# Minibinder variants against a YkgJ family cysteine cluster protein

The site on this YkgJ family cysteine cluster protein from Myxococcota posed a mixed chemical problem. Aromatic rings lay among arginines, aspartates and exposed backbone, so a binder had to cover nonpolar surface without stranding the polar groups beside it.

Target sequence: MRPDDVVVPEDCTFCGACCFSTLPEYIRVFGVDHDRMDDRARALTHFIGNRCYMRLDEGHCSALKLDPQEGRFLCSIYEARPDCCRALDRGSGACRGELHEKRQRPLIALERLRQGKAD

The 67-residue starting minibinder: GRFQWSRAMILDFLQEFRDFLRLVRTGDSSYLKDYANWPRGDLLKIAAVYRREYRYVREYVREARRQ

This is the structural model for those sequences.
């Protein structure tokens, strides 16, 4: 299956794929982003050298909350999320590419929570 | 409390922005791997993100010089 062939959910809270990564330098937090954040949101970021990034937790952005009962993925800092996250349009080539590569990661994470295996 | 941006962080951002523009212009991802596989149309949306940060950095420096 090619990335262009994936079907992206109309409601991104049922997808979550683009918030998953094991790369520590994945979600860049710029100065303009950091200034928008309150202390709670800033605690979810960290510096690697001279650059700020969102922390990762269990293979996904630390701000991502998983709801196993509803099968949803909610950004806990949605109104203050980094501009790079805002620039990723639902259904774009980049969006479809992320879903294609990572489609199983959100599903596995939800299943682990449902079974009590996310310890 | 506003985070205090160091000169090193500012200079690093300017280099990051130059590396991003090189990627967009030429496809050369040697210096910025994050977007190496993104379609060019999506890279243009990320360009807007970099331009917003560039404006922020300019204002930060301008504010610092006024003090």
């Amino acid at each position: 299956m090619r990335p262009d062939d994936v079907v992206v959910p109309e409601d991104c809270t049922f997808c979550g794929a683009c918030c998953f990564s094991t790369l520590p330098e994945y979600i860049r937090v710029f100065g303009v982003d950091h200034d928008r954040m309150d202390d709670r949101a800033r605690a979810l970021t960290h510096f690697i050298g001279n650059r700020c990034y969102m922390r990762l937790d269990e293979g996904h952005c630390s701000a991502l909350k998983l709801d196993p009962q509803e099968g949803r993925f909610l950004c806990s800092i949605y109104e203050a999320r980094p501009d790079c996250c805002r620039a990723l349009d639902r259904g774009s080539g980049a969006c479809r590419g992320e879903l294609h590569e990572k489609r199983q990661r959100p599903l596995i994470a939800l299943e682990r929570l449902r079974q009590g295996k996310a310890d | 409390g506003r985070f205090q941006w160091s000169r090193a962080m500012i200079l690093d951002f300017l280099q990051e922005f130059r590396d991003f523009l090189r990627l967009v212009r030429t496809g050369d991802s040697s210096y910025l791997k994050d977007y190496a596989n993104w379609p060019r149309g999506d890279l243009l949306k990320i360009a807007a993100v970099y331009r917003r940060e560039y404006r922020y950095v300019r204002e930060y420096v301008r504010e610092a010089r006024r003090q």

None of these binders was made or assayed, and all structures and binding outcomes are computed predictions. Each round applied substitutions to the current lead, meaning the best design so far, and was ranked against it.

1. F3V+E53I. The binder's F3, in the N-terminal loop, rested against target H34 and F47, while E53 in helix 2 touched target F30 and hydrogen-bonded to the backbone of G31 and V32. The variant ranked far worse. The binder shifted, with V3 reaching target V32 and the R36 backbone, and I53 meeting target F30 and C84. Binder R2 and W5 also lost contacts. Removing both a ring and a hydrogen-bonding side chain probably unsettled the pose.

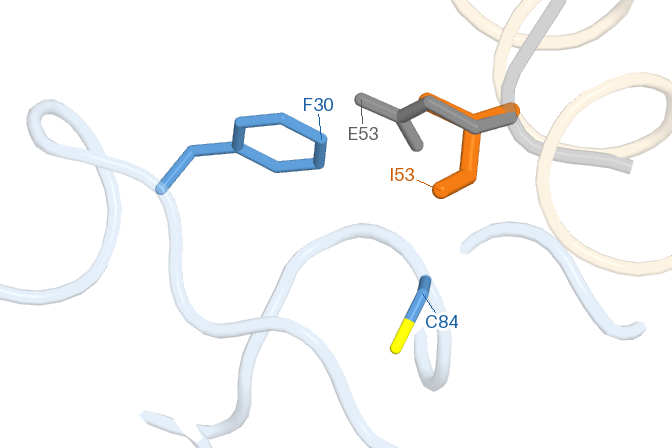
E53I near target F30 and C84, with the old binder laid onto the new pose, the old side chain in gray, the new one in orange and target residues in blue. Throughout, dashed lines are the polar contacts of just the one model drawn; the text counts only contacts that most of the models share.

2. M9T+E16L. In binder helix 1, M9 contacted target F47 and N50, and E16 formed salt bridges with target R28 and R51 beside F30. This pair ranked far worse than the current lead. T9 hydrogen-bonded to the target's N50 backbone but no longer reached F47, and L16 touched only target F30. Leaving the arginines without this acidic partner was a likely cost, though the shorter T9 may have contributed.

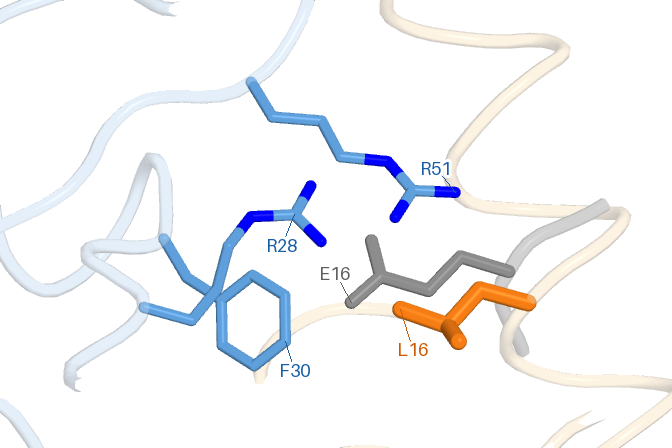
E16L beside target R28, F30 and R51.

3. A8Q+E53H. A8 in helix 1 only grazed target N50, whereas E53 engaged target F30 and the G31 and V32 backbone. The ranking hardly moved, and the current lead stayed. Q8 remained peripheral, while H53 lay against target F30 and V32 and hydrogen-bonded to D83. These contacts may have offset the lost backbone bonds, suggesting that position 53 did not strictly need an acid.

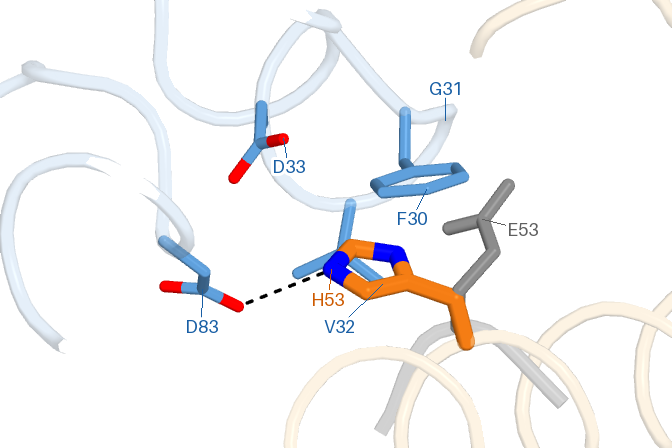
E53H among target F30, G31, V32, D33 and D83.

4. M9E+E16S. The binder's M9 lay against target F47 and N50, and its E16 paired with target R28 and R51. The result ranked far worse. The binder could not be placed reliably, so its new contacts were unknown. Plausibly, glutamate suited the target's F47 ring poorly, and a short, neutral serine could not satisfy the arginines.

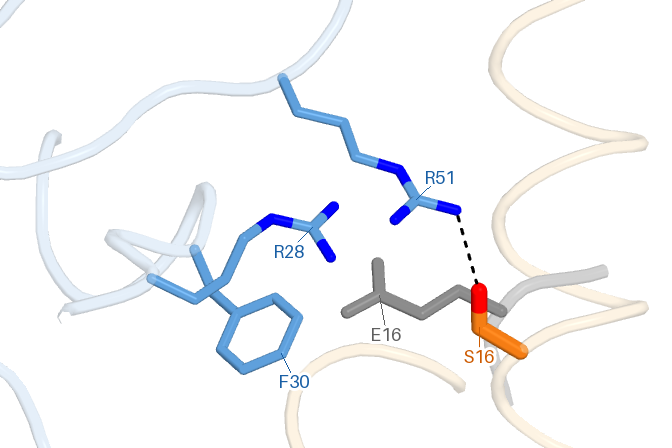
E16S with target R28, F30 and R51.

5. P39V+Y56F. P39, in the loop before helix 2, sat against target G93 and A94. Y56 in helix 2 covered target G31, V32 and D35, hydrogen-bonding to the last. The variant ranked about level and was not kept. F56 covered the same residues without the hydrogen bond, while V39 merely brushed target L88, and binder W38 and D42 lost interactions with target A94. Neither the proline nor the tyrosine hydroxyl appeared essential.

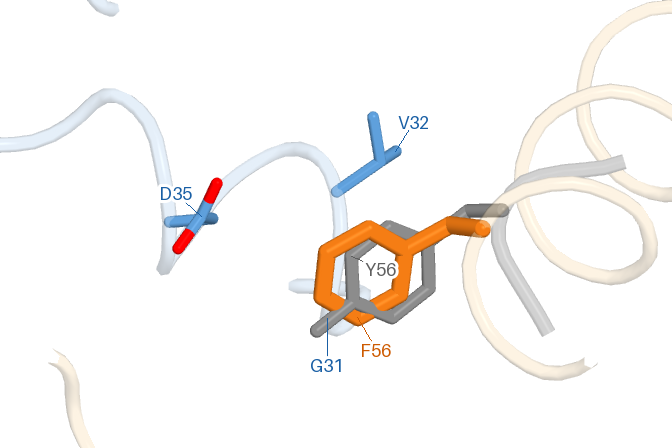
Y56F beside target G31, V32 and D35.

6. L32H+K45R+V49I. Binder loop residue L32 had no steady partner on the target. In helix 2, K45 formed a salt bridge with target D89, and V49 touched target F30 and D83. The combination ranked better and became the current lead. R45 kept the salt bridge and added a hydrogen bond to the target's A87 backbone, I49 additionally reached target C84, and H32 made no lasting contact. Binder F3 gained contacts as R2 and W5 lost some. Arginine's broader hydrogen-bonding group may have helped, but no substitution was isolated.

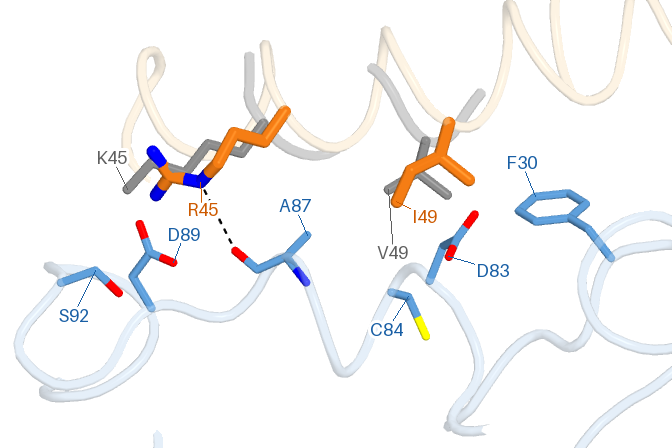
V49I and K45R with target F30, D83, C84, A87, D89 and S92.

7. G41A+I49V. G41 in helix 2 made no lasting target contact, and I49 touched target F30, D83 and C84. Ranking better, this variant took over as the current lead, with H32 and R45 retained. A41 likewise had no steady partner. The restored V49 gave up target C84, which binder I46 now met, and binder D42 gained a hydrogen bond to target S92. Alanine favors helices more than glycine does and may have steadied helix 2, although the reversion could also have mattered.

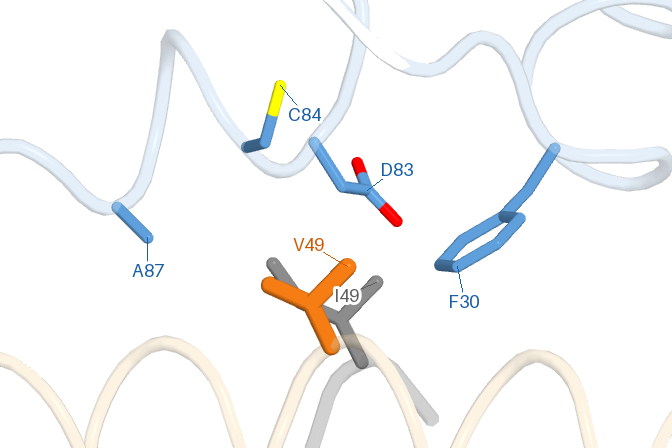
I49V near target F30, D83, C84 and A87.

8. F3V+A8E+E16K. Binder F3 lay against target G31, H34 and F47, with a backbone hydrogen bond to target D35. Binder A8 skimmed target N50, and E16 bridged target R28 and R51. Together the substitutions ranked far worse, and no dependable binding mode emerged. Lysine facing the arginines would be expected to repel them, and the loss of the F3 ring may have compounded that.

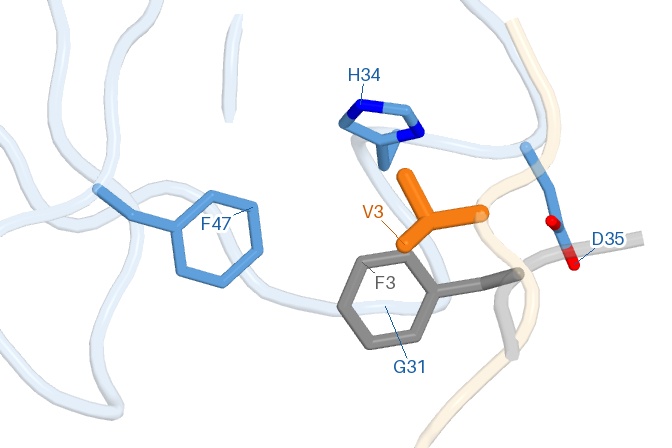
F3V near target G31, H34, D35 and F47, with the variant laid onto the earlier design's pose.

9. I46L. In helix 2, I46 rested against target C84. Leucine ranked worse. It still touched that cysteine, and binder Y56 gained contact with target D35, so the contacts did not explain the drop. The two side chains are isomers, which suggested that the position of the branch affected the fit.

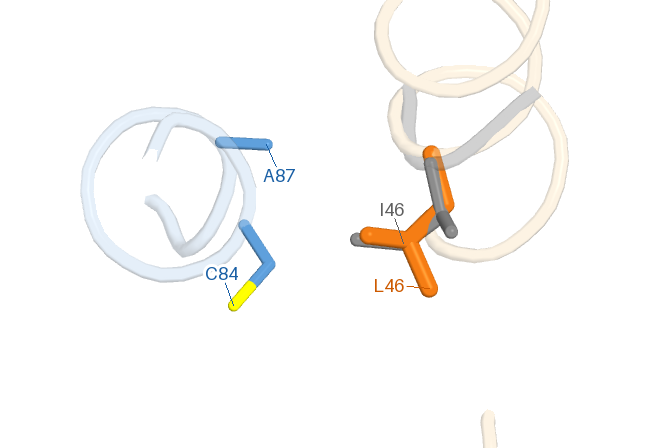
I46L beside target C84 and A87.

10. D12I+E16K. Both helix 1 acids formed salt bridges with target R51. D12 also touched target N50, and E16 also paired with target R28. The variant ranked far worse than the current lead. Its position on the target was too uncertain to interpret. Replacing these acids with a hydrocarbon and a positive charge probably destroyed the match to the basic patch.

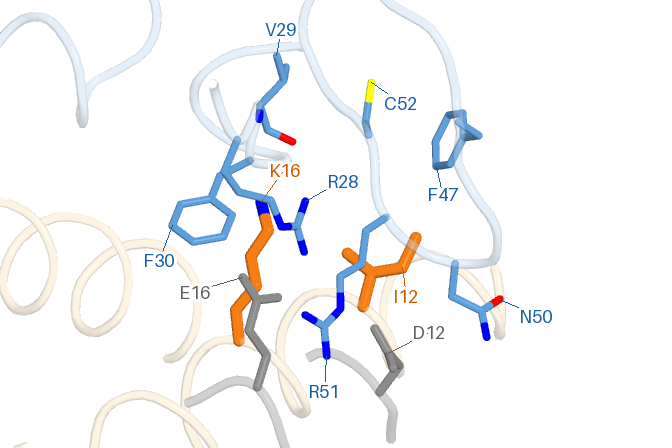
E16K and D12I near target R28, F30, F47, N50 and R51, with the variant laid onto the earlier design's pose.

11. Y35F+I46L. Binder loop residue Y35 lay just within reach of target C84, which I46 contacted directly. A worse ranking followed. F35 had no steady target contact, and L46 stayed against the cysteine. Because I46L alone had also ranked worse, it could account for the result, leaving the value of the Y35 hydroxyl unclear.

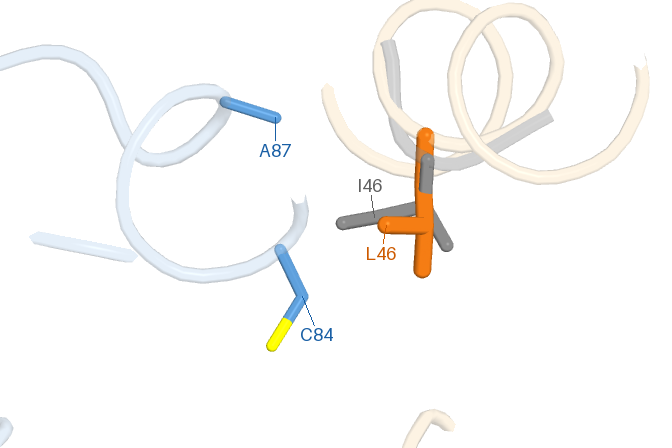
I46L with target C84 and A87.

12. E16D+R45I+Y56L. Binder E16 paired with target R28 and R51, and R45 with target D89, while Y56 covered target G31 and V32 and hydrogen-bonded to D35. This set ranked far worse. The modelled complex was unreliable. Shortening the acid, removing a positive charge and dropping a ring may have weakened several parts of the interface at once.

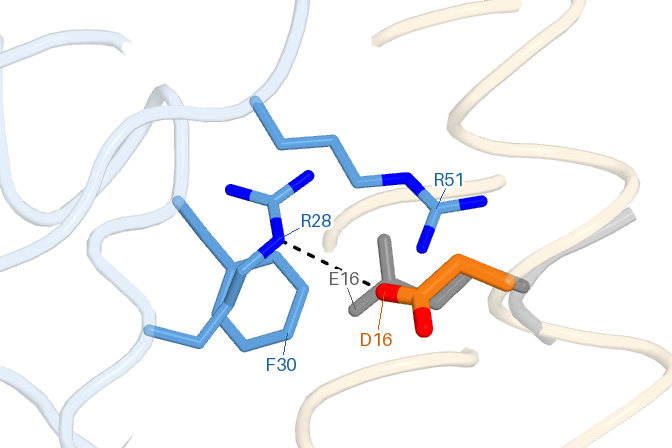
E16D beside target R28, F30 and R51.

13. E16H+Y56V. In the current lead, E16 engaged target R28 and R51, and Y56 met target G31, V32 and D35. The pair ranked worse. H16 hydrogen-bonded to both arginines, while V56 reached only target V32. Hydrogen bonds from a mostly neutral histidine may have partly replaced the salt bridges, but that change could not be separated from valine's smaller footprint.

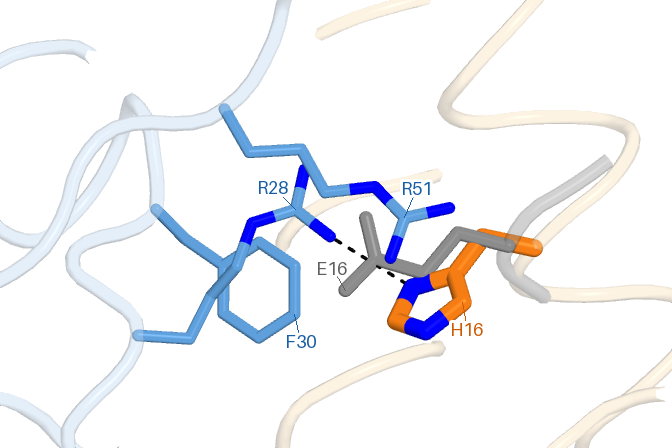
E16H with target R28, F30 and R51.

14. F13A. The ring of F13, in helix 1, lay against target F30. This single substitution ranked far worse. A13 made no steady contact with the target, and binder F3 slipped off target G31. The large ring was probably needed to bury target F30, and it may also have supported the binder's own fold.

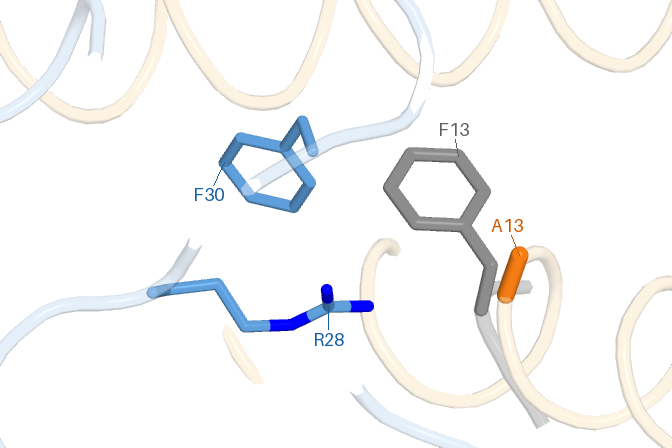
F13A near target R28 and F30.

15. G1H. The binder's first residue hydrogen-bonded through its backbone to target R42. Histidine ranked about the same, so glycine stayed. H1 made the same bond, as might be expected for an interaction that did not use the side chain.

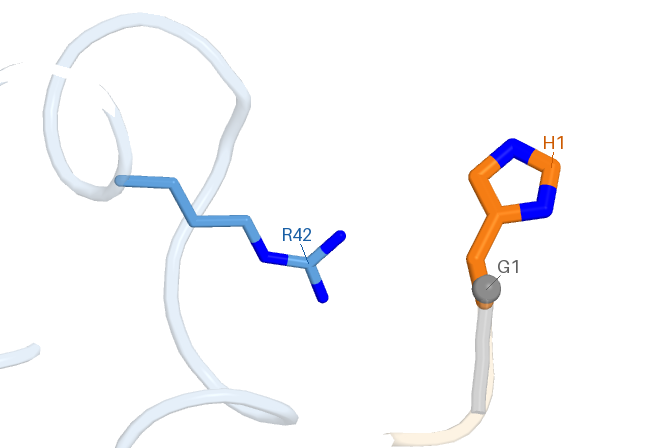
G1H beside target R42.

16. F13I+E16D. On helix 1, F13 touched target F30 and E16 bridged target R28 and R51. The design ranked far worse. D16 preserved both salt bridges, but I13 lost target F30 and only grazed R28. Given the F13A result, the missing ring was the likelier cause, though a cost from the shorter acid could not be excluded.

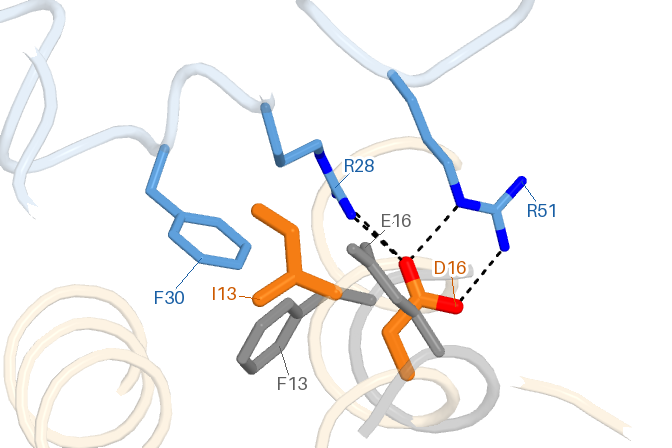
E16D and F13I with target R28, F30 and R51.

17. D34R. In the loop between the binder's helices, D34 made only glancing contact with target L23, E25 and Y26. Arginine ranked better and was carried forward. R34 lay against target Y26 and hydrogen-bonded to its backbone. The longer side chain probably extended the interface while also removing a negative charge from near target E25.

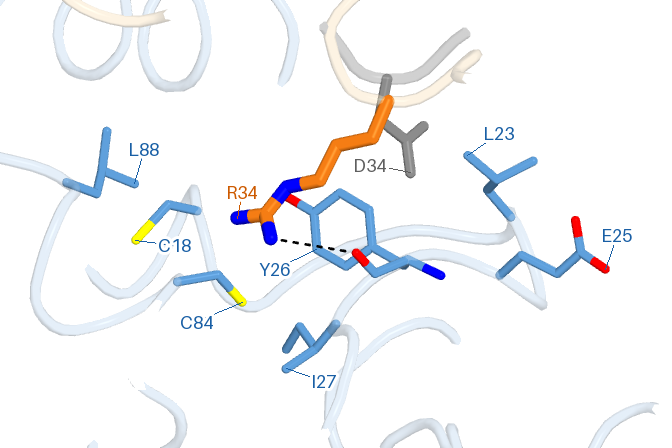
D34R among target C18, L23, E25, Y26, I27, C84 and L88.

The best design overall came from round 17. It differed from the start by L32H+D34R+G41A+K45R, ranked far better than the start, and had a confidently predicted interface.

Final sequence: GRFQWSRAMILDFLQEFRDFLRLVRTGDSSYHKRYANWPRADLLRIAAVYRREYRYVREYVREARRQ

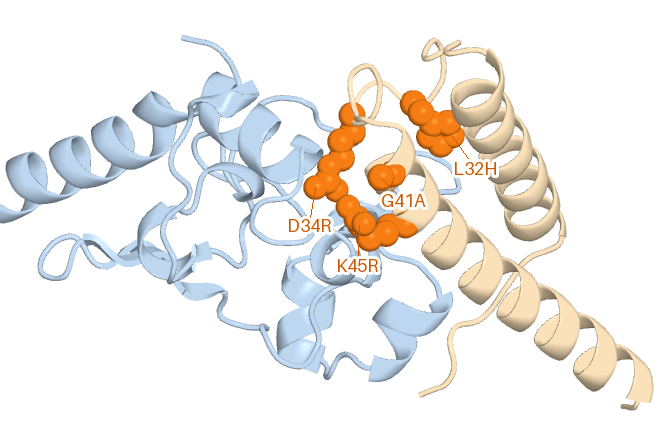
The whole final complex, with the target in pale blue, the binder in pale orange and the side chains that differ from the start as orange spheres.

The predictions favored a nonpolar center around target F30, covered by binder F13, V49 and Y50, with I46 against target C84. Single substitutions gave the clearest support for phenylalanine at 13, isoleucine over leucine at 46, and arginine at 34, which reached target Y26.

Around that center, the predictions favored matched charges: acids at binder positions 12 and 16 facing the target's R28 and R51 patch, and a basic residue at 45 facing target D89. The best design also kept F3 and M9 against target F47, a ring at 56 over target G31 and V32, a hydrogen-bonding side chain at 53, and alanine at 41. These preferences rested on combined substitutions and were less certain individually. Binder positions 1, 8 and 39 each tolerated a change. The changes to avoid, as modelled, were shrinking the interface aromatics and placing neutral or positive side chains opposite the target's arginine pair.